Scientist: The starting design is a nanobody against dephospho-CoA kinase from Eubacteriales, with each chain numbered sequentially.

Target: MQNNYILTGSIASGKSSVLKIIAEEGYNTISADDVVKELYEDEEFLKSFKKEIGEKFFTIDKKLDKDKLRETLFKDISLKNSVEAFVHPLVYKKIKEMLLDGFNFIEVPMFFEAREYFLDSKIEIKGIIFVNIDKKIQVSRLMHRNKISEKEAIAMIDTRVTSEEKIKASDYIINNNASEDDLKREVLKTLERINEKAN

Nanobody: EVQLVESGGGVVQPGGSLRLSCVASRILFPVAVLAWYRQTPGNQRDWLATISLDGRSAYADSVKGRFTVSRDNAKNTVYLQMNSLRPEDTALYYCRDWDYNYWGQGTLVTVSS

Predicted complex (target, then binder):
Amino acid sequence: MQNNYILTGSIASGKSSVLKIIAEEGYNTISADDVVKELYEDEEFLKSFKKEIGEKFFTIDKKLDKDKLRETLFKDISLKNSVEAFVHPLVYKKIKEMLLDGFNFIEVPMFFEAREYFLDSKIEIKGIIFVNIDKKIQVSRLMHRNKISEKEAIAMIDTRVTSEEKIKASDYIINNNASEDDLKREVLKTLERINEKAN
Amino acid sequence: EVQLVESGGGVVQPGGSLRLSCVASRILFPVAVLAWYRQTPGNQRDWLATISLDGRSAYADSVKGRFTVSRDNAKNTVYLQMNSLRPEDTALYYCRDWDYNYWGQGTLVTVSS
């Protein structure tokens, strides 16, 4: 009933552009980072947090005091573990609530580097879409975007799970080595293949 | 949001060793890639080493062979083992959550006889 796909990519690969194209084609898209951000502004979540973790982390205005929480979590590993054990299931619950019948595309940055954390969600995944980019283009983008040397950019790429490993572990590959029009054609072709397989 | 705190700095003789620690945390996901930098007065921060969540690492040429980065994920702690220290290693040492660009406050290392 639900056809859930992970969208991930190499660092600096342009996976946000891919997700945008998928959304513009009318599909349900979910960004895991945005879900976390939205959760900390959700009143039901904040009520549960106050009840389970404590009122001391809330201001007079009844808003979560993120600075106080951060300082306390740093100093108290036991509390940090408790907060994570409370928060993680709620993030996964929120993602599940955002899933619709039909196709869902879930952007998970660093999926391969931290996959065990997403797998705890128990969300059934039909496939993994990997956005790939040529290493020379990737290095250039990192240097420009992050204002770092070529050597540092290469180190950031080389300490991650390799593109070869990610390609081997993925069901669909979208290459972003050319123009925006070429990327859109790659995305549309991939969506067509996904739809054909589901029928 | 990430908070990073470095420790382990101090005064050491040339040829000596020190081990720096960086305690890091994020609420939902661990810090996937953590990097070490150092800064001398009047200069930019220099990248030294990087370590990912699964322990893969990379080093700047200036410290390769003398410095080793390692990680204890159960303690959310990354270490920088510094051996064969030289006076030019005197600097303020920082850790950084690379993906989200958060920095620690630094720990001072002084190498002098």
């Amino acid at each position: 009933m639900q056809n859930n796909y992970i969208l991930t990519g190499s660092i600096a690969s342009g996976k946000s552009s891919v997700l945008k194209i998928i959304a513009e084609e009318g599909y349900n898209t979910i960004s895991a980072d945005d879900v976390v951000k939205e959760l900390y502004e959700d009143e039901e979540f904040l009520k549960s947090f106050k009840k389970e973790i404590g009122e001391k982390f809330f201001t007079i205005d009844k808003k979560l005091d993120k600075d106080k929480l951060r300082e306390t979590l740093f100093k108290d590993i036991s509390l940090k573990n408790s907060v994570e054990a409370f928060v993680h299931p709620l993030v996964y619950k929120k993602i599940k609530e955002m899933l619709l019948d039909g196709f869902n595309f879930i952007e998970v940055p660093m999926f391969f580097e931290a996959r065990e954390y997403f797998l705890d969600s128990k969300i059934e995944i039909k496939g993994i879409i990997f956005v790939n980019i040529d290493k020379k283009i990737q290095v250039s983008r990192l240097m420009h975007r992050n204002k770092i040397s070529e050597k540092e950019a290469i180190a950031m790429i080389d300490t991650r799970v390799t593109s070869e490993e990610k390609i081997k572990a993925s069901d669909y590959i979208i290459n972003n080595n050319a123009s925006e029009d070429d990327l859109k054609r790659e995305v549309l072709k991939t969506l067509e293949r996904i739809n054909e397989k589901a029928n | 949001e990430v908070q990073l705190v470095e420790s382990g700095g101090g005064v050491v003789q040339p040829g000596g060793s020190l081990r720096l620690s960086c305690v890091a945390s994020r609420i939902l996901f661990p810090v996937a890639v953590l990097a070490w930098y150092r800064q001398t007065p009047g200069n930019q921060r220099d990248w030294l080493a990087t370590i990912s969540l699964d322990g893969r690492s990379a080093y700047a040429d200036s410290v390769k062979g003398r410095f080793t980065v390692s990680r204890d994920n159960a303690k959310n702690t990354v270490y920088l083992q510094m051996n064969s220290l030289r006076p030019e290693d005197t600097a303020l040492y920082y850790c950084r959550d690379w993906d989200y660009n958060y920095w620690g406050q630094g720990t001072l290392v002084t190498v002098s006889s």

How does it sit?

Colleague: Its CDR1 lies against target Tyr40, Val87, Val91, Met110 and Tyr117. CDR2 meets target Thr159, CDR3 reaches Ile11 and Arg160, and the framework rests on Phe74 and the helix carrying Glu152. Nothing here is measured: structures and binding effects are all model predictions.

Scientist: The first candidate has p.Leu28Phe, p.Asp54Glu and p.Trp98Met. What do the original residues touch?

Colleague: Leu28 contacts target Val91, and Asp54 grazes Thr159. Trp98 lies against target Ile11, Leu142, Asn146, Ile148 and Met156, and hydrogen-bonds to Glu152. Computed binding goes up, making this the reference. Phe28 spreads across target Val36, His88, Val91 and Tyr92, while Glu54 stays peripheral. Met98 keeps target Ile148 and Met156 and forms a backbone hydrogen bond with Asn146. The ring plausibly fills a hydrophobic patch better, though the substitutions share the credit.

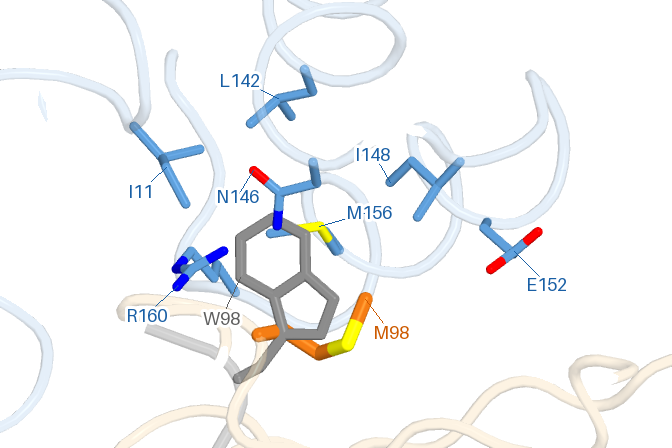
Close-up of p.Trp98Met near target Asn146, Ile148 and Met156, with the old side chain gray, the new one orange and target residues blue. Each close-up shows one of several predicted models, with close polar atoms joined by dashes; the discussion ignores those that don't recur across predictions.

Scientist: What about p.Phe28Leu, p.Ser52Thr and p.Ala58Phe?

Colleague: Phe28 fills that patch, Ser52 hydrogen-bonds to the backbone of target Thr159, and Ala58 touches target Ala155. The predicted loss is large. No reliable placement emerges, so contacts cannot explain it.

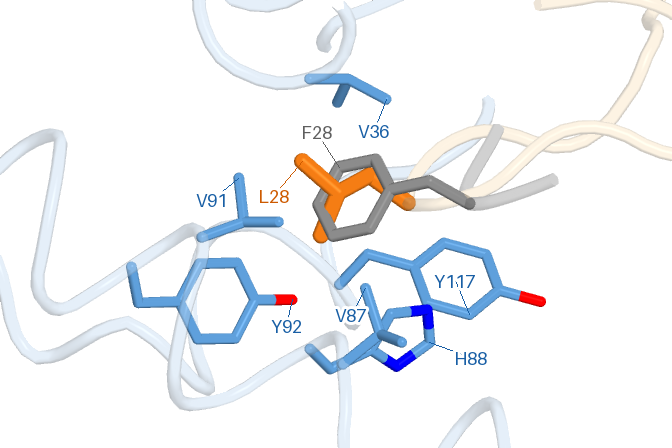
Close-up of p.Phe28Leu with target Val36, His88, Val91 and Tyr92.

Scientist: And p.Phe28Asp with p.Phe29Trp?

Colleague: Next to Phe28 in its patch, the reference's Phe29 contacts target Ala32, Pro109 and Met110. The modelled interaction gets weaker. Asp28 retains target Val36 and a backbone hydrogen bond with His88, but sits near the like-charged Asp33. Trp29 touches target Ala32 and hydrogen-bonds to Asp33. Repulsion and lost hydrophobic contact probably both contribute.

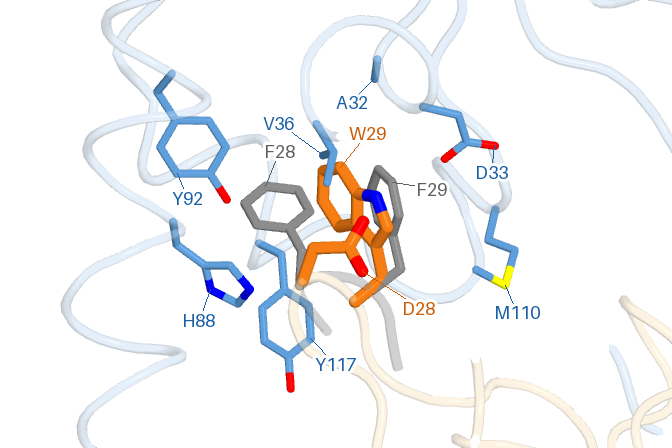
Close-up of p.Phe28Asp and p.Phe29Trp with target Ala32, Asp33, Val36 and His88.

Scientist: Suppose p.Phe29Tyr comes with p.Leu53Met.

Colleague: Phe29 has the contacts just described, and Leu53 rests on target Ala114. Computed binding is about unchanged, so the reference stays. Tyr29 still meets target Pro109 and Met110, and Met53 turns to Glu113. Similar side chains seem to do similar work here.

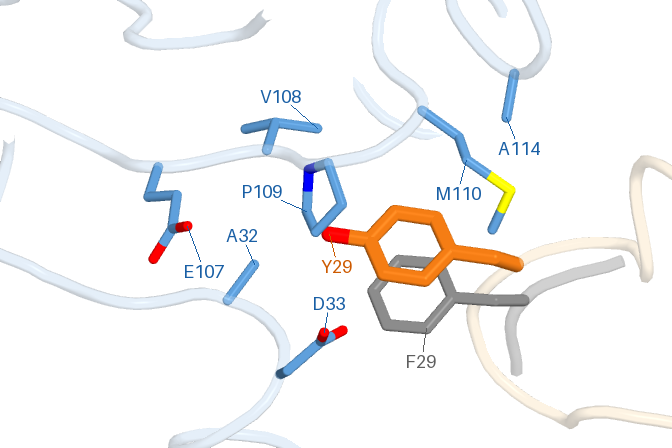
Close-up of p.Phe29Tyr with target Ala32, Pro109 and Met110.

Scientist: How does p.Phe28Leu fare alongside p.Met98Leu?

Colleague: Phe28 covers the target's Val91 patch, while Met98 engages Asn146, Ile148 and Met156. This candidate comes out far behind in the prediction. Leu28 touches target Ala32, Val36, Val91 and Tyr92 but misses His88, and Leu98 keeps only Met156. Both sites remain hydrophobic, which suggests that shape matters too.

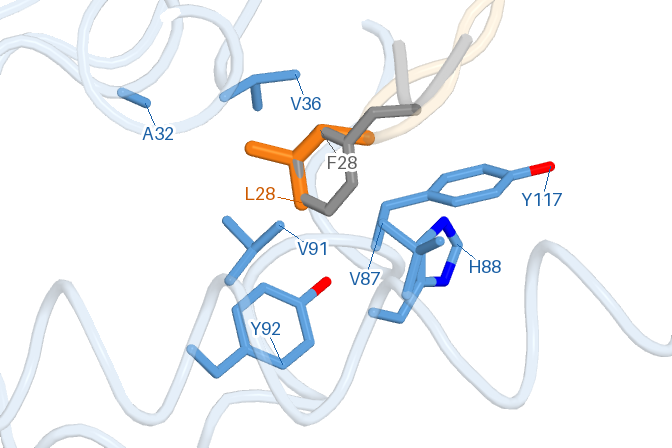
Close-up of p.Phe28Leu with target Ala32, Val36, His88 and Tyr92.

Scientist: What happens with p.Ile27Leu and p.Ser57Arg?

Colleague: Ile27 leans on target Tyr40, and Ser57 only brushes Thr159. The prediction hardly moves, and neither is adopted. Leu27 keeps the target Tyr40 contact and Arg57 remains marginal, so presumably little changes at the interface.

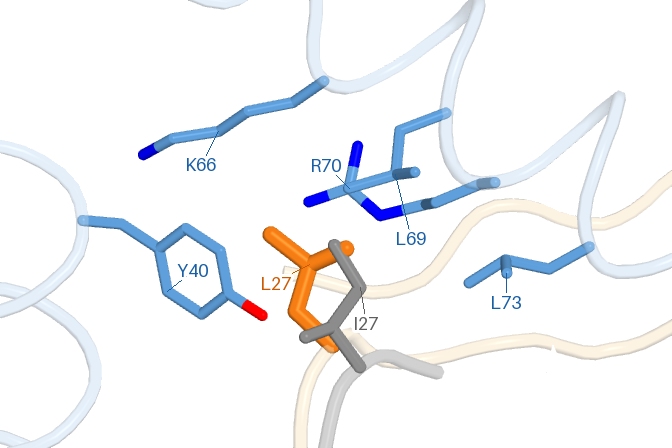
Close-up of p.Ile27Leu with target Tyr40, Leu69 and Arg70.

Scientist: And p.Val33Leu plus p.Tyr100Ile?

Colleague: Val33 sits against target Arg160, while Tyr100 skims Asp33 and Met110. The modelled interaction holds level, leaving the reference in place. Leu33 adds target Met156, binder Thr50 loses target Ala155, and Ile100 has no lasting contact. The tyrosine apparently contributes little.

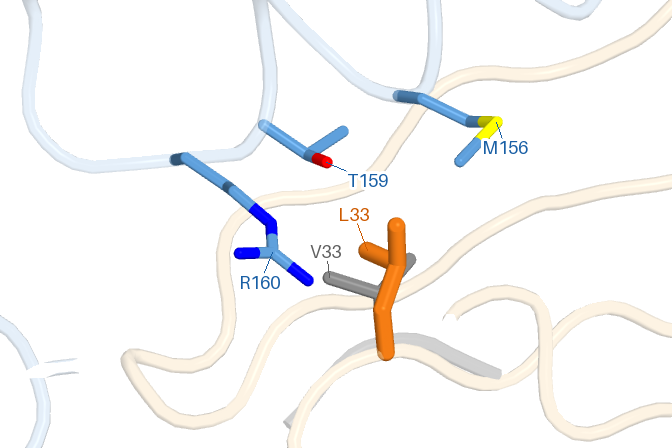
Close-up of p.Val33Leu with target Met156, Thr159 and Arg160.

Scientist: Next come p.Ala32Pro and p.Arg56Gly.

Colleague: Binder Ala32 touches target Met110. Arg56 lies on target Thr159, hydrogen-bonds to the Arg160 backbone and forms a salt bridge with Glu165. The result is a predicted gain, and this becomes the reference. Pro32 keeps target Met110, while Gly56 scarcely reaches Thr159. Binder Ser52 gains target Arg160, and Glu54 settles against target Val161. Proline may stiffen CDR1, and glycine may let CDR2 sit closer, offsetting the lost salt bridge. Their effects cannot be separated.

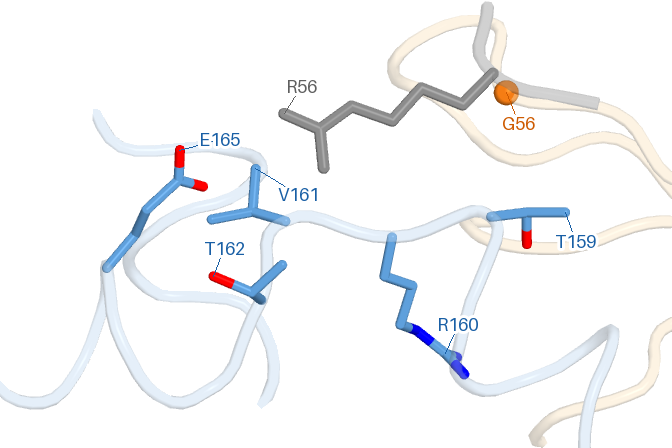
Close-up of p.Arg56Gly with target Thr159, Arg160 and Glu165.

Scientist: What do p.Ser52Thr, p.Asp99Asn and p.Tyr100Trp do?

Colleague: Ser52 contacts target Thr159 and Arg160, hydrogen-bonding to the former's backbone. Asp99 touches target Ile11, makes a backbone hydrogen bond with Arg145 and pairs with Arg160. Tyr100 grazes target Asp33 and Pro109. Computed binding goes down. Thr52 bonds to the backbone of target Asp158 instead, Asn99 retains only the Arg145 bond, and Trp100 finds no stable partner. Neutral asparagine cannot form the salt bridge, so weakened contact around target Arg160 is a likely cause.

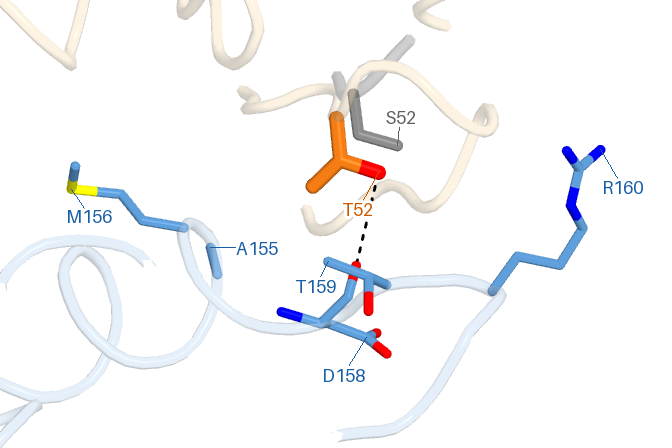
Close-up of p.Ser52Thr with target Asp158, Thr159 and Arg160.

Scientist: How about p.Phe29Tyr with p.Ser52Val?

Colleague: Phe29 now rests on target Ala32 and Met110, and Ser52 on Thr159 and Arg160. By the model, this candidate is less likely to bind. Tyr29 shifts to target Tyr117 and hydrogen-bonds to Asp33. Val52 touches target Met156 but has no hydroxyl for the Thr159 backbone. Tyrosine was tolerated earlier, which points toward valine, although the reference has since changed.

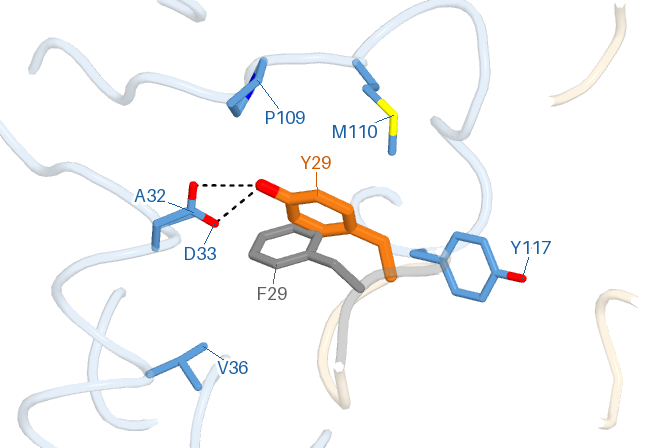
Close-up of p.Phe29Tyr with target Asp33, Met110 and Tyr117.

Scientist: Then take p.Pro30Lys, p.Glu54Tyr and p.Ser57Asn.

Colleague: Pro30 sits on target Met110 and Ala114. Glu54, though near the like-charged target Glu113, contacts Val161 and hydrogen-bonds to its backbone. Ser57 skims target Thr159. The modelled interaction gets much weaker. Lys30 merely brushes target Tyr117, Tyr54 lies on Glu113 and Val161 without the hydrogen bond, and Asn57 stays marginal. Losing proline's fit and that bond may outweigh any relief from repulsion.

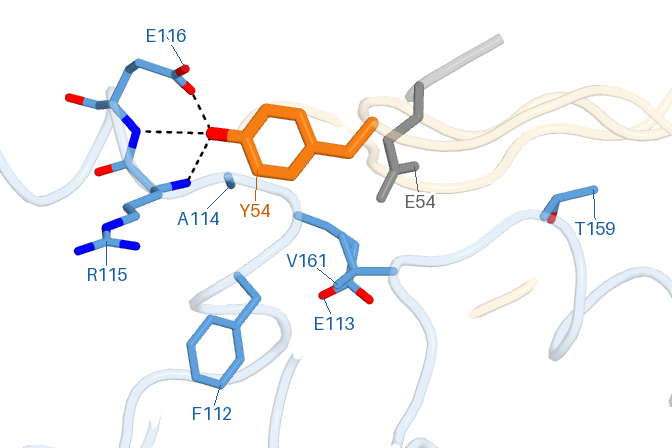
Close-up of p.Glu54Tyr with target Glu113, Thr159 and Val161.

Scientist: And p.Pro30Ala together with p.Ser52Phe?

Colleague: Pro30 meets target Met110 and Ala114, and Ser52 tucks against Thr159 and Arg160. Computed binding falls sharply. The model cannot place this nanobody with confidence, so crowding by Phe52 is only a guess.

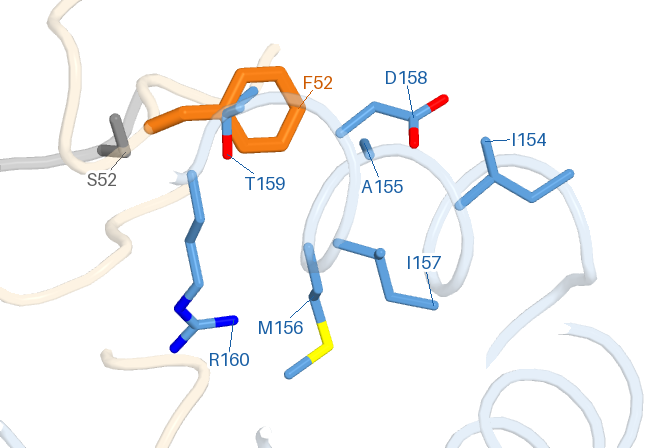
Close-up of p.Ser52Phe, with the variant laid onto the reference's pose, near target Met156, Thr159 and Arg160.

Scientist: What follows from p.Phe28Ala, p.Pro32Phe and p.Ser52Asn?

Colleague: Phe28 occupies the target's Val91 patch, Pro32 touches Met110, and Ser52 bonds to Thr159. There is a large predicted loss. Ala28 has only a backbone hydrogen bond with target His88, and Asn52 touches Thr159 without bonding to it. Phe32 spreads over target Pro109, Met110 and Ala114, which seemingly cannot compensate for the emptied patch and missing bond.

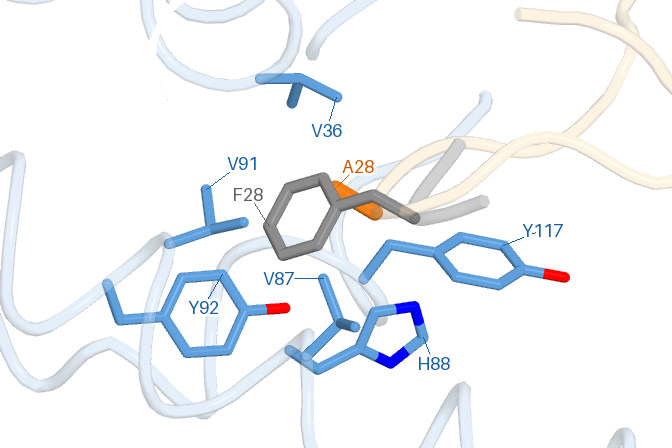
Close-up of p.Phe28Ala with target Val36, His88, Val91 and Tyr92.

Scientist: What about p.Phe29His and p.Pro30Leu?

Colleague: Phe29 and Pro30 share target Met110, and also touch Ala32 and Ala114 respectively. The candidate comes out behind in the prediction. Neither new residue holds a steady contact, and binder Phe28 slides from target His88 and Val91 toward Tyr40 and Val87. A more polar ring and the loss of proline's rigidity may unseat the loop.

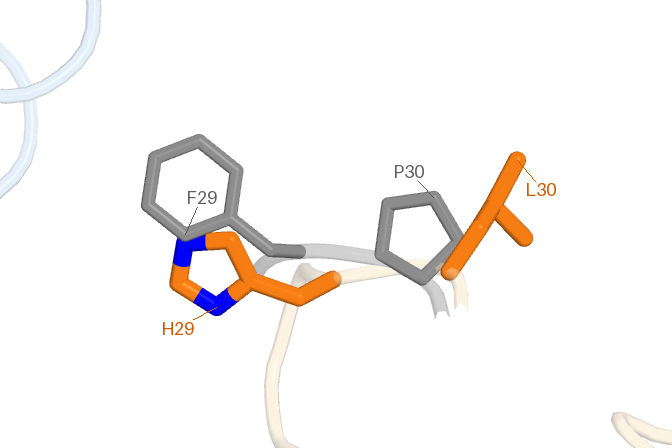
Close-up of p.Phe29His and p.Pro30Leu, with the old binder laid onto the new pose and no target residue near enough to draw.

Scientist: And p.Phe28Thr with p.Glu54Asn?

Colleague: Phe28 spans target Val36, His88, Val91 and Tyr92, and Glu54 holds Val161. The modelled interaction weakens. Thr28 keeps target Val36 and a backbone hydrogen bond with His88, while Asn54 touches only Glu113. Both are probably too short to reproduce the old contacts.

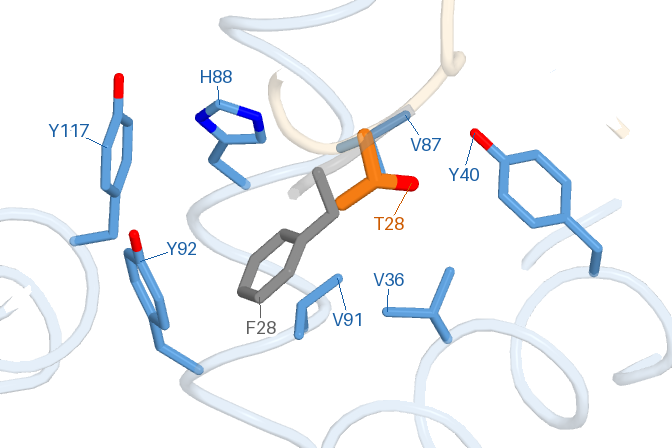
Close-up of p.Phe28Thr with target Val36, His88, Val91 and Tyr92.

Scientist: Which design is best overall?

Colleague: The reference carrying p.Leu28Phe, p.Ala32Pro, p.Asp54Glu, p.Arg56Gly and p.Trp98Met. It comes out far ahead of the start in the prediction, with moderate confidence in its interface.

Its sequence is: EVQLVESGGGVVQPGGSLRLSCVASRIFFPVPVLAWYRQTPGNQRDWLATISLEGGSAYADSVKGRFTVSRDNAKNTVYLQMNSLRPEDTALYYCRDMDYNYWGQGTLVTVSS

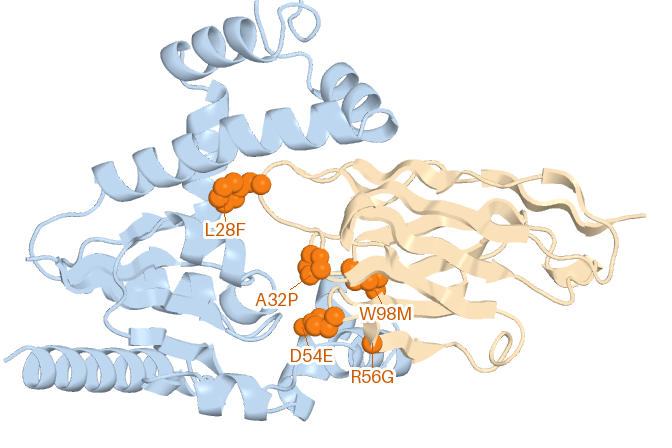
The whole final complex, with the target pale blue, the binder pale orange and side chains that differ from the start as orange spheres.

Scientist: So what does this target want from a binder?

Colleague: The predictions favor a hydrophobic CDR1: an aromatic ring at 28 for target Val36, His88, Val91 and Tyr92, with Phe29, Pro30 and Pro32 around target Met110. In CDR2, they favor a small hydroxyl-bearing serine at 52 for the target Thr159 backbone, Glu54 against Val161, and glycine at 56. In CDR3, they favor flexible Met98 against target Ile148 and Met156, and acidic Asp99 opposite Arg160. Framework contacts with target Phe74, Lys151 and Glu152 persist, though these candidates never test them.

Binder positions 27, 33 and 53 appear to accept similar hydrophobic side chains, and 57 and 100 seem to matter little. Since substitutions always come in groups, individual roles remain inferences. Still, the predictions argue against shrinking or charging position 28, replacing Pro30, enlarging Ser52 or neutralizing Asp99.